Mutating a minibinder against elongation factor 1-beta

The binder covers a patch of strands and loops on elongation factor 1-beta from Thermoplasmatales, where hydrophobic side chains lie among charged and polar ones.

Target: MVQLRILPESVDVNLKDLRVAITASIEKLCTINEVKEEEIGFGLSALLFSVIVPDEEGKIDSVENAISSVKNVSQVDTRDVTLI

Starting binder, 93 residues: SNASRSSRVRIYYDATNDRAELYGASPEMELLFRAFIKAVRRLVRAASSDEDAIRLIDSYVRRTLRRLKRLHPRIIFIVSFRVGDYERTLIAQ

Predicted structure:
Amino acid sequence: MVQLRILPESVDVNLKDLRVAITASIEKLCTINEVKEEEIGFGLSALLFSVIVPDEEGKIDSVENAISSVKNVSQVDTRDVTLI
Amino acid sequence: SNASRSSRVRIYYDATNDRAELYGASPEMELLFRAFIKAVRRLVRAASSDEDAIRLIDSYVRRTLRRLKRLHPRIIFIVSFRVGDYERTLIAQ
Repeated sequence: MVQLRILPESVDVNLKDLRVAITASIEKLCTINEVKEEEIGFGLSALLFSVIVPDEEGKIDSVENAISSVKNVSQVDTRDVTLI
Repeated sequence: SNASRSSRVRIYYDATNDRAELYGASPEMELLFRAFIKAVRRLVRAASSDEDAIRLIDSYVRRTLRRLKRLHPRIIFIVSFRVGDYERTLIAQ
């Protein structure tokens, strides 16, 4: 399981609309397990997508690239979350 | 070294002269800084005086710094803001 942390382009971006757009961009590439909002400060929040990605070369990169191409996304950080 | 394991982010905004400075930037901190400016502008507009504004901003920044330290425990945040003749600097270490 991998956690993707997405920053919007600004505090004014509608996170519900952004969540929908990101979901559409990656739903054919991975299994979306959970989506949460992480409050950062001054009204800015990040989206946290917990996804299951095949452990194959380039698959994580493909997901990251798809998200980075979504309108109003400024940054995508991937965290390896191992739950046993 | 210990200095390489901590970083500093300095945010400055003078709401009267519309002057802004950010040091120690990452993409995330730049976004946060822009959000800070918008929040300060909103508080200044809502305030009854420059003294009232500086108090409102001070309170808001203090609450936000507690969250930021939890999210980024290794970042030293230095936040300065000015409204008229009033200026404050808050440091979260």

Two binder helices meet this surface. On helix 1, E28 and K38 form salt bridges with target R5 and D12, while L31 rests against target L7 and E9. Helix 2 runs along target E38 to F42, and side chains from both helices surround F42.

All structures and binding effects here are computed, not measured. Each mutant is made from, and compared with, the best design so far, called the working design.

P27->T is worth a look, because it is predicted to improve binding. At this helix 1 position, proline only grazes target Q75. Threonine lies against Q75 and hydrogen bonds to it, which probably explains the gain. T27 joins the working design.

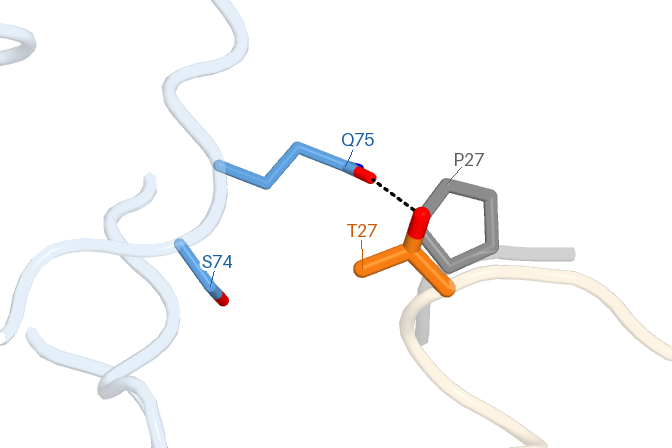
P27->T near target S74 and Q75, with the old side chain gray, the new one orange and target residues blue. Each close-up shows one of several predicted models, with close polar atoms joined by dashes; the text goes by what most predictions agree on, which may be fewer bonds.

If L32->D is introduced, the predicted verdict is a large impairment. On helix 1, leucine covers target G41 and F42, where a carboxylate would likely be costly to bury. The mutant cannot be placed reliably on the target, and L32 stays.

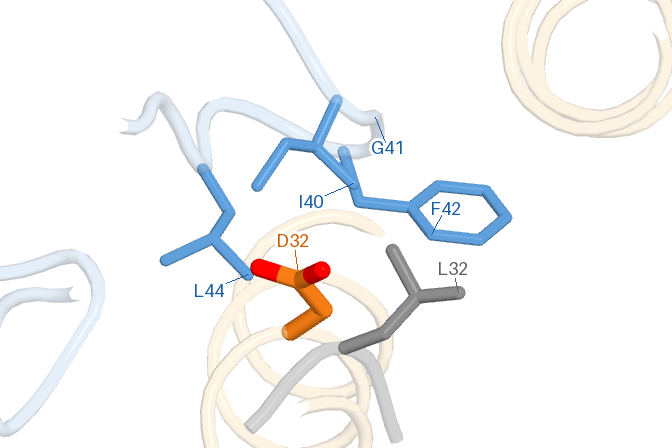
L32->D laid onto the earlier design's pose, near target I40, G41, F42 and L44.

If T27->E, Y60->A and H72->S are made, the binder is expected to bind far worse. Glutamate loses the hydrogen bond to target Q75, and alanine on helix 2 scarcely reaches target F42, which tyrosine covered. Loop position 72 has no steady contact either way. Either loss could be responsible, and the set is dropped.

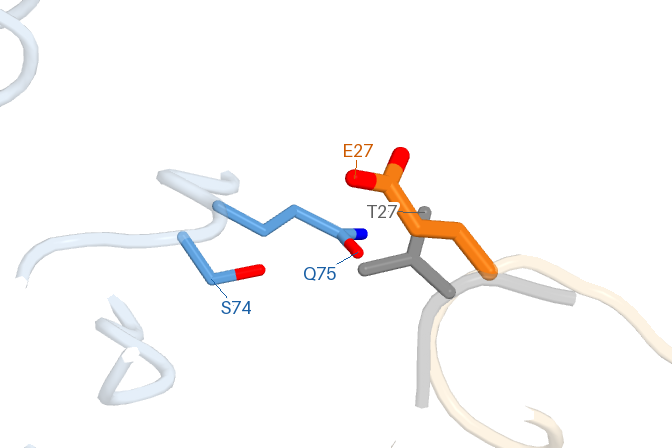
T27->E beside target S74 and Q75.

L31->I deserves a look, because it sharply impairs modelled binding. Leucine fits against target L7 and E9, but the mutant has no dependable binding position. Isoleucine is similarly hydrophobic yet branches nearer the backbone, so shape may matter here. L31 is kept.

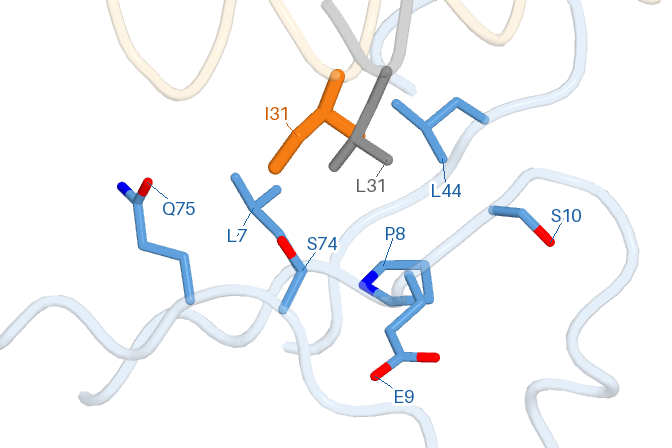
L31->I near target L7, P8, E9 and L44.

With A35->V, the computed verdict is a severe impairment. This helix 1 alanine sits against target V11 and F42, and perhaps there is no room for valine's extra methyl groups. The modelled complex becomes uncertain, and alanine remains.

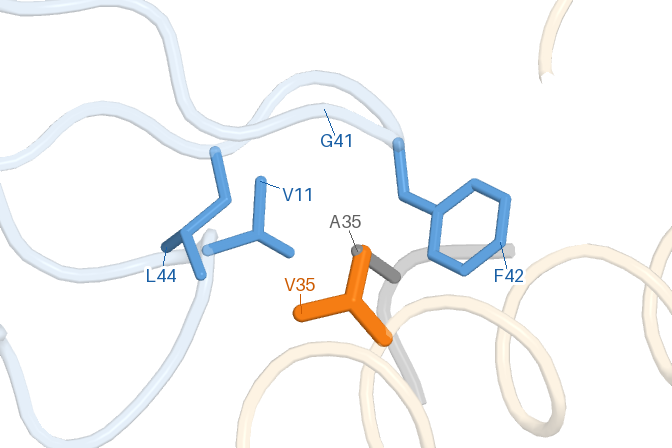
A35->V near target V11, G41, F42 and L44.

If L31->M, R67->M and L71->M are made, the binder is predicted to bind much worse. Besides altering L31, these mutations replace two helix 2 residues: R67, which forms a salt bridge with target E39, and L71, which touches target E38 and I40. No trustworthy complex emerges to show which change matters, and none is kept.

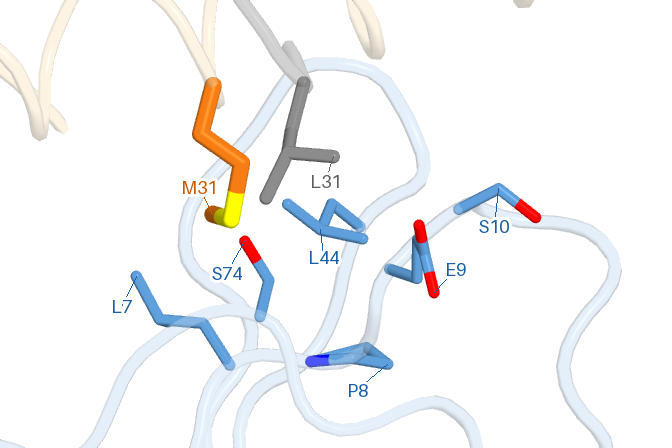
L31->M near target L7, P8, E9 and L44.

R67->N is worth a look, because it improves predicted binding. Arginine lies along target E39 and I40 and pairs with the E39 carboxylate. Asparagine instead hydrogen bonds to the backbone of both residues. A short amide gripping the backbone may be worth more than a flexible, exposed salt bridge. N67 is carried forward.

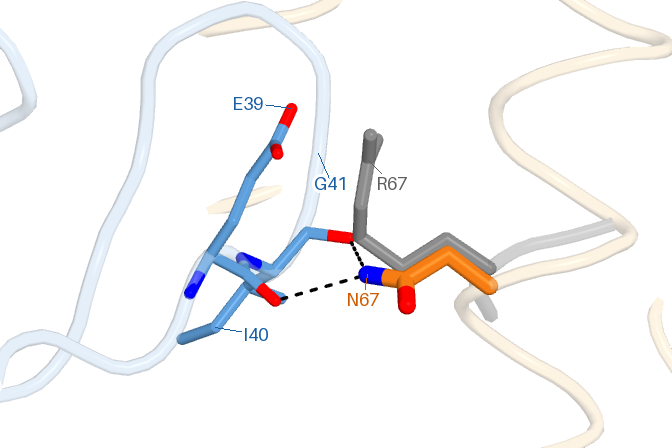
R67->N beside target E39, I40 and G41.

If I11->M, A15->P and T27->N are introduced, the expected verdict is improvement. Asparagine keeps a hydrogen bond to target Q75 and adds one to S74, although binder L31 loses a contact with target L44. Binder positions 11, in a strand, and 15, in a loop, make no steady contact before or after. The new bond is a plausible cause, but no mutation is tested alone. All three enter the working design.

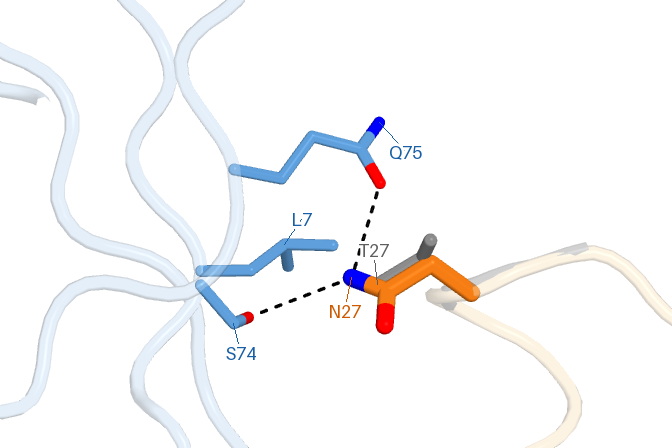
T27->N near target L7, S74 and Q75.

Make E28->Q, L31->Q and F36->K, and the binder is expected to bind far worse. On helix 1, this removes the charge that pairs with target R5 and puts polar groups against target L7 and F42. Any of these could explain why the mutant has no reliable placement. The working design stands.

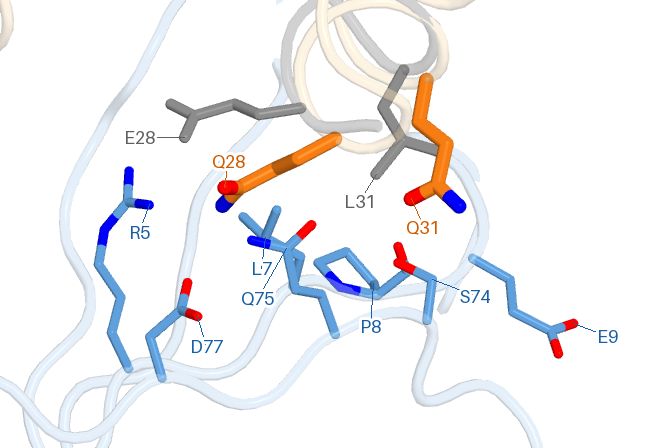
L31->Q and E28->Q laid onto the earlier design's pose, near target R5, L7, E9 and Q75.

The combination of L32->I, F36->Y and L68->V merits a look, because it greatly weakens predicted binding. Residues 32 and 36 still touch target F42, but I32 trades target G41 and L44 for I40. On helix 2, the shorter V68 hardly reaches I40, where leucine rested. Binder A39 and V61 also lose F42, suggesting a looser pocket. The set is discarded.

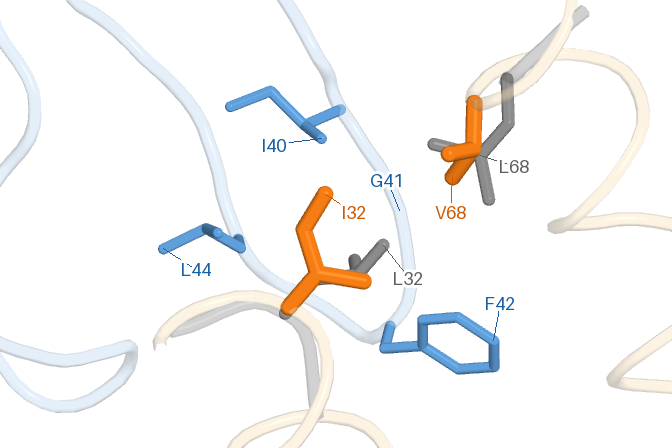
L32->I and L68->V near target I40, G41, F42 and L44.

If A3->S, L31->I and T64->F are introduced, the computed verdict is impairment. I31 leaves target L7 and E9 for L44. On helix 2, F64 keeps threonine's contacts with target G41 and F42 and adds E39, while binder L68 gains F42 and A39 loses it. Loop position 3 makes no steady contact. L31->I is a suspect, though it cost more alone in an earlier design. Nothing is retained.

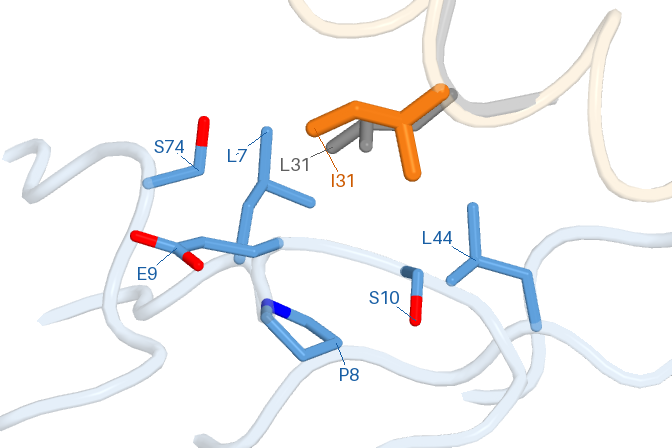
L31->I near target L7, E9, L44 and S74.

If N27->A, L32->A and T64->Q are made, the binder is predicted to bind much worse. The alanines give up the hydrogen bonds to target S74 and Q75 and most of the cover over G41, F42 and L44. Q64 bonds to the F42 backbone, but binder A39 and V61 lose F42, and N67 loses its bond to target I40. The losses seem to outweigh the gain, and the mutant is set aside.

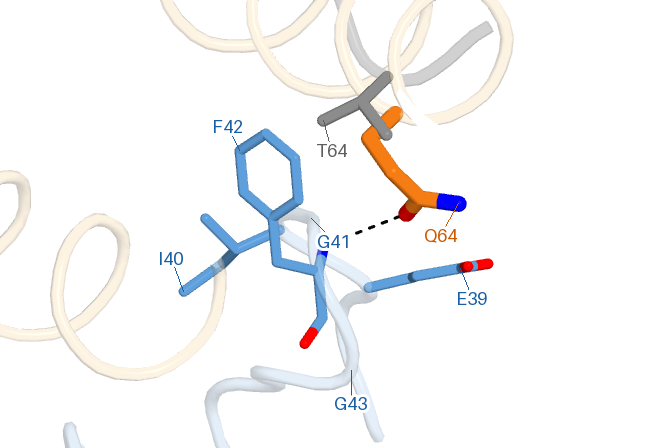
T64->Q beside target E39, I40, G41, F42 and G43.

L31->F with F36->L and Y60->K is worth a look, because it strongly impairs modelled binding. F31 moves from target L7 and E9 to S74, and binder N27 loses its bond to that serine. L36 and K60 still touch target F42, though perhaps less snugly than aromatic rings do. None is adopted.

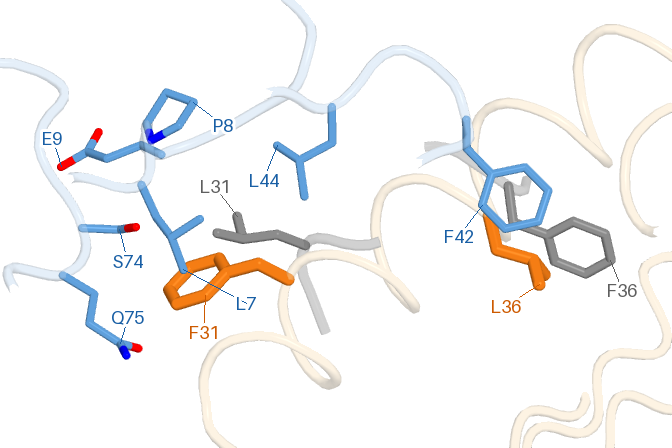
L31->F and F36->L near target L7, E9, F42 and S74.

With L71->N, the predicted verdict is impairment. Leucine lies against target E38 and I40, whereas asparagine only brushes E39. Binder L32 picks up I40, but that apparently does not replace the lost hydrophobic cover. L71 stays.

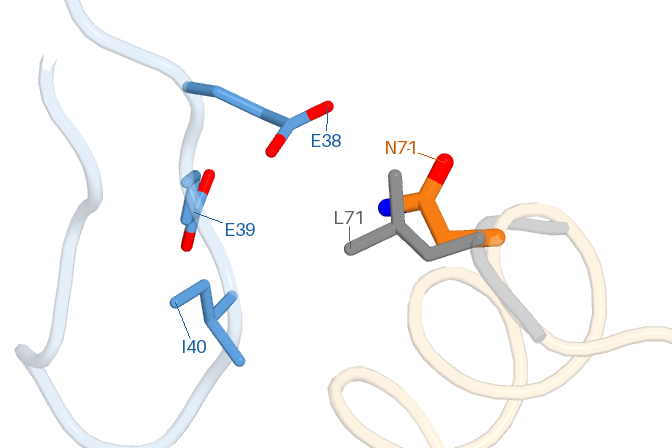
L71->N beside target E38, E39 and I40.

If E28->Y is made, the binder is expected to bind far worse. Tyrosine touches target R5, L7 and I40 but cannot form glutamate's salt bridge with R5. Binder N27 also loses its bond to target S74, and A35 loses target V11. Both the missing charge and the added bulk may contribute, and E28 is kept.

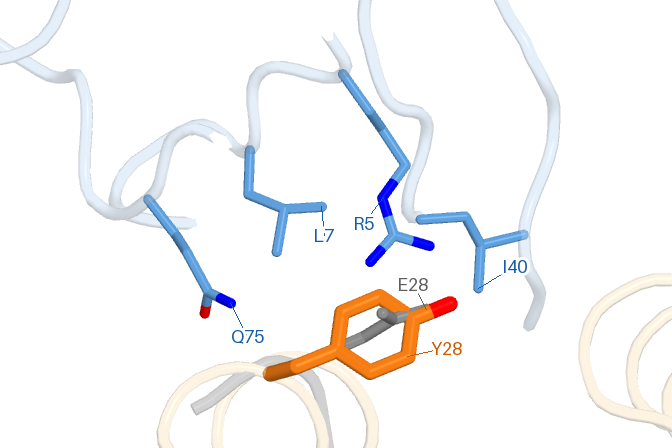
E28->Y near target R5, L7, I40 and Q75.

E28->P with L32->Y and R34->E deserves a look, because it severely reduces predicted binding. Proline removes the salt bridge to target R5 and may distort helix 1, while tyrosine adds bulk beside target F42. Binder R34 had no steady contact to lose. The complex is too uncertain to separate these effects, and the set is dropped.

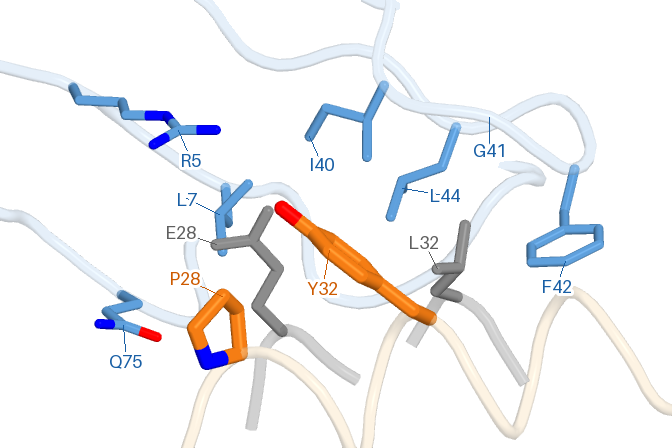
L32->Y and E28->P near target R5, L7, I40 and F42.

If L32->Y is introduced alone, the computed verdict is impairment, milder than with its companions. Tyrosine keeps target L44 but exchanges G41 and F42 for I40. Binder A35 and A39 lose target V11 and F42 respectively, and E28 approaches the like charge of target D77. The ring seems to shift helix 1, so leucine remains.

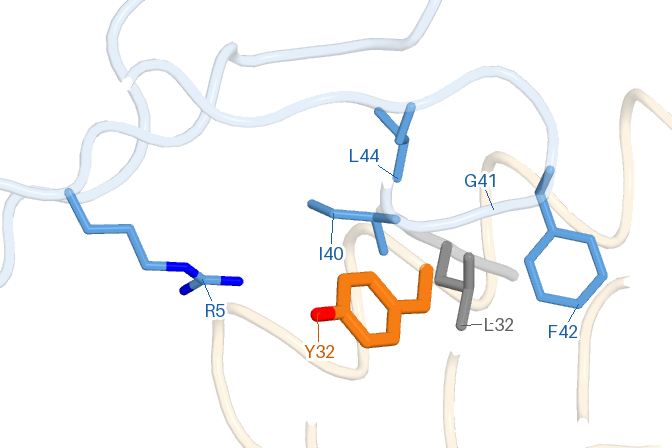
L32->Y near target I40, G41, F42 and L44.

Make L31->I, L32->I and L68->K, and the binder is predicted to bind much worse. I31 loses target E9 while gaining L44, and I32 keeps only F42. K68 bonds to the backbone of target I40, but binder N67 loses its bond to target E39, and A39 and V61 slip off F42. The site again appears sensitive to side-chain shape, and the working design is unchanged.

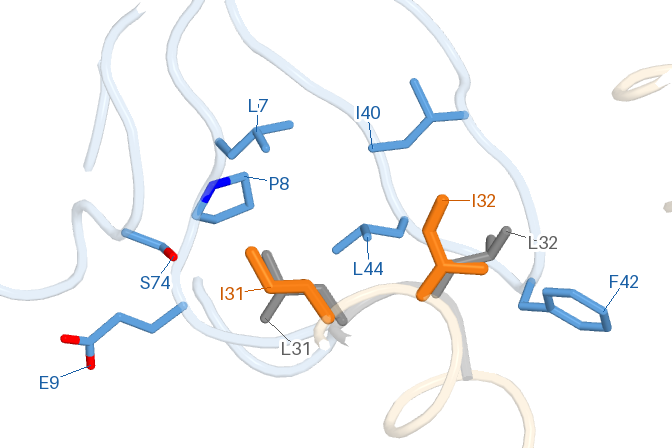
L31->I and L32->I near target L7, E9, F42 and L44.

The best design overall carries I11->M, A15->P, P27->N and R67->N. It has a confidently modelled interface and is predicted to bind far better than the start.

Final binder: SNASRSSRVRMYYDPTNDRAELYGASNEMELLFRAFIKAVRRLVRAASSDEDAIRLIDSYVRRTLRNLKRLHPRIIFIVSFRVGDYERTLIAQ

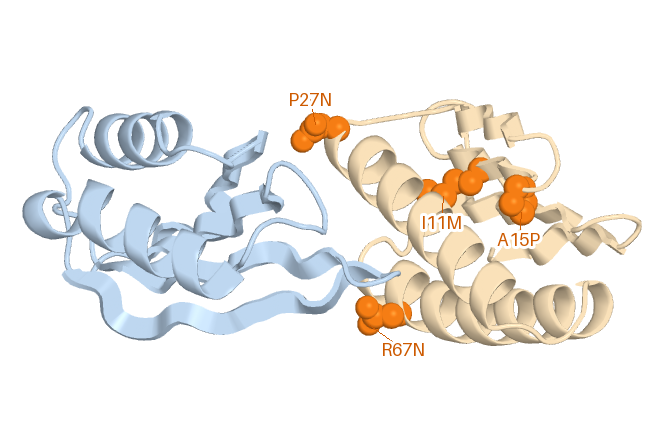
The final complex, with the target pale blue, the binder pale orange and side chains that differ from the start as orange spheres.

The predictions favor a close, largely hydrophobic pocket around target F42, formed by binder L32, A35, F36, A39, Y60, V61 and T64. Single mutants support leucine at 32 and a small side chain at 35, while the other pocket positions are changed only in combinations or not at all. Beside the pocket, they favor leucine at 31 against target L7 and E9, and at 71, and probably 68, against target I40.

At the edges, they favor glutamate at 28 for target R5, a small neutral hydrogen-bonding residue at 27 for target S74 and Q75, and asparagine at 67 for the backbone of target E39 and I40. The salt bridge from binder K38 to target D12 is present but untested. The changes to avoid are a negative charge at 32, aromatic bulk at 28 or 32, branching near the backbone at 31 or 35, and a short polar side chain at 71.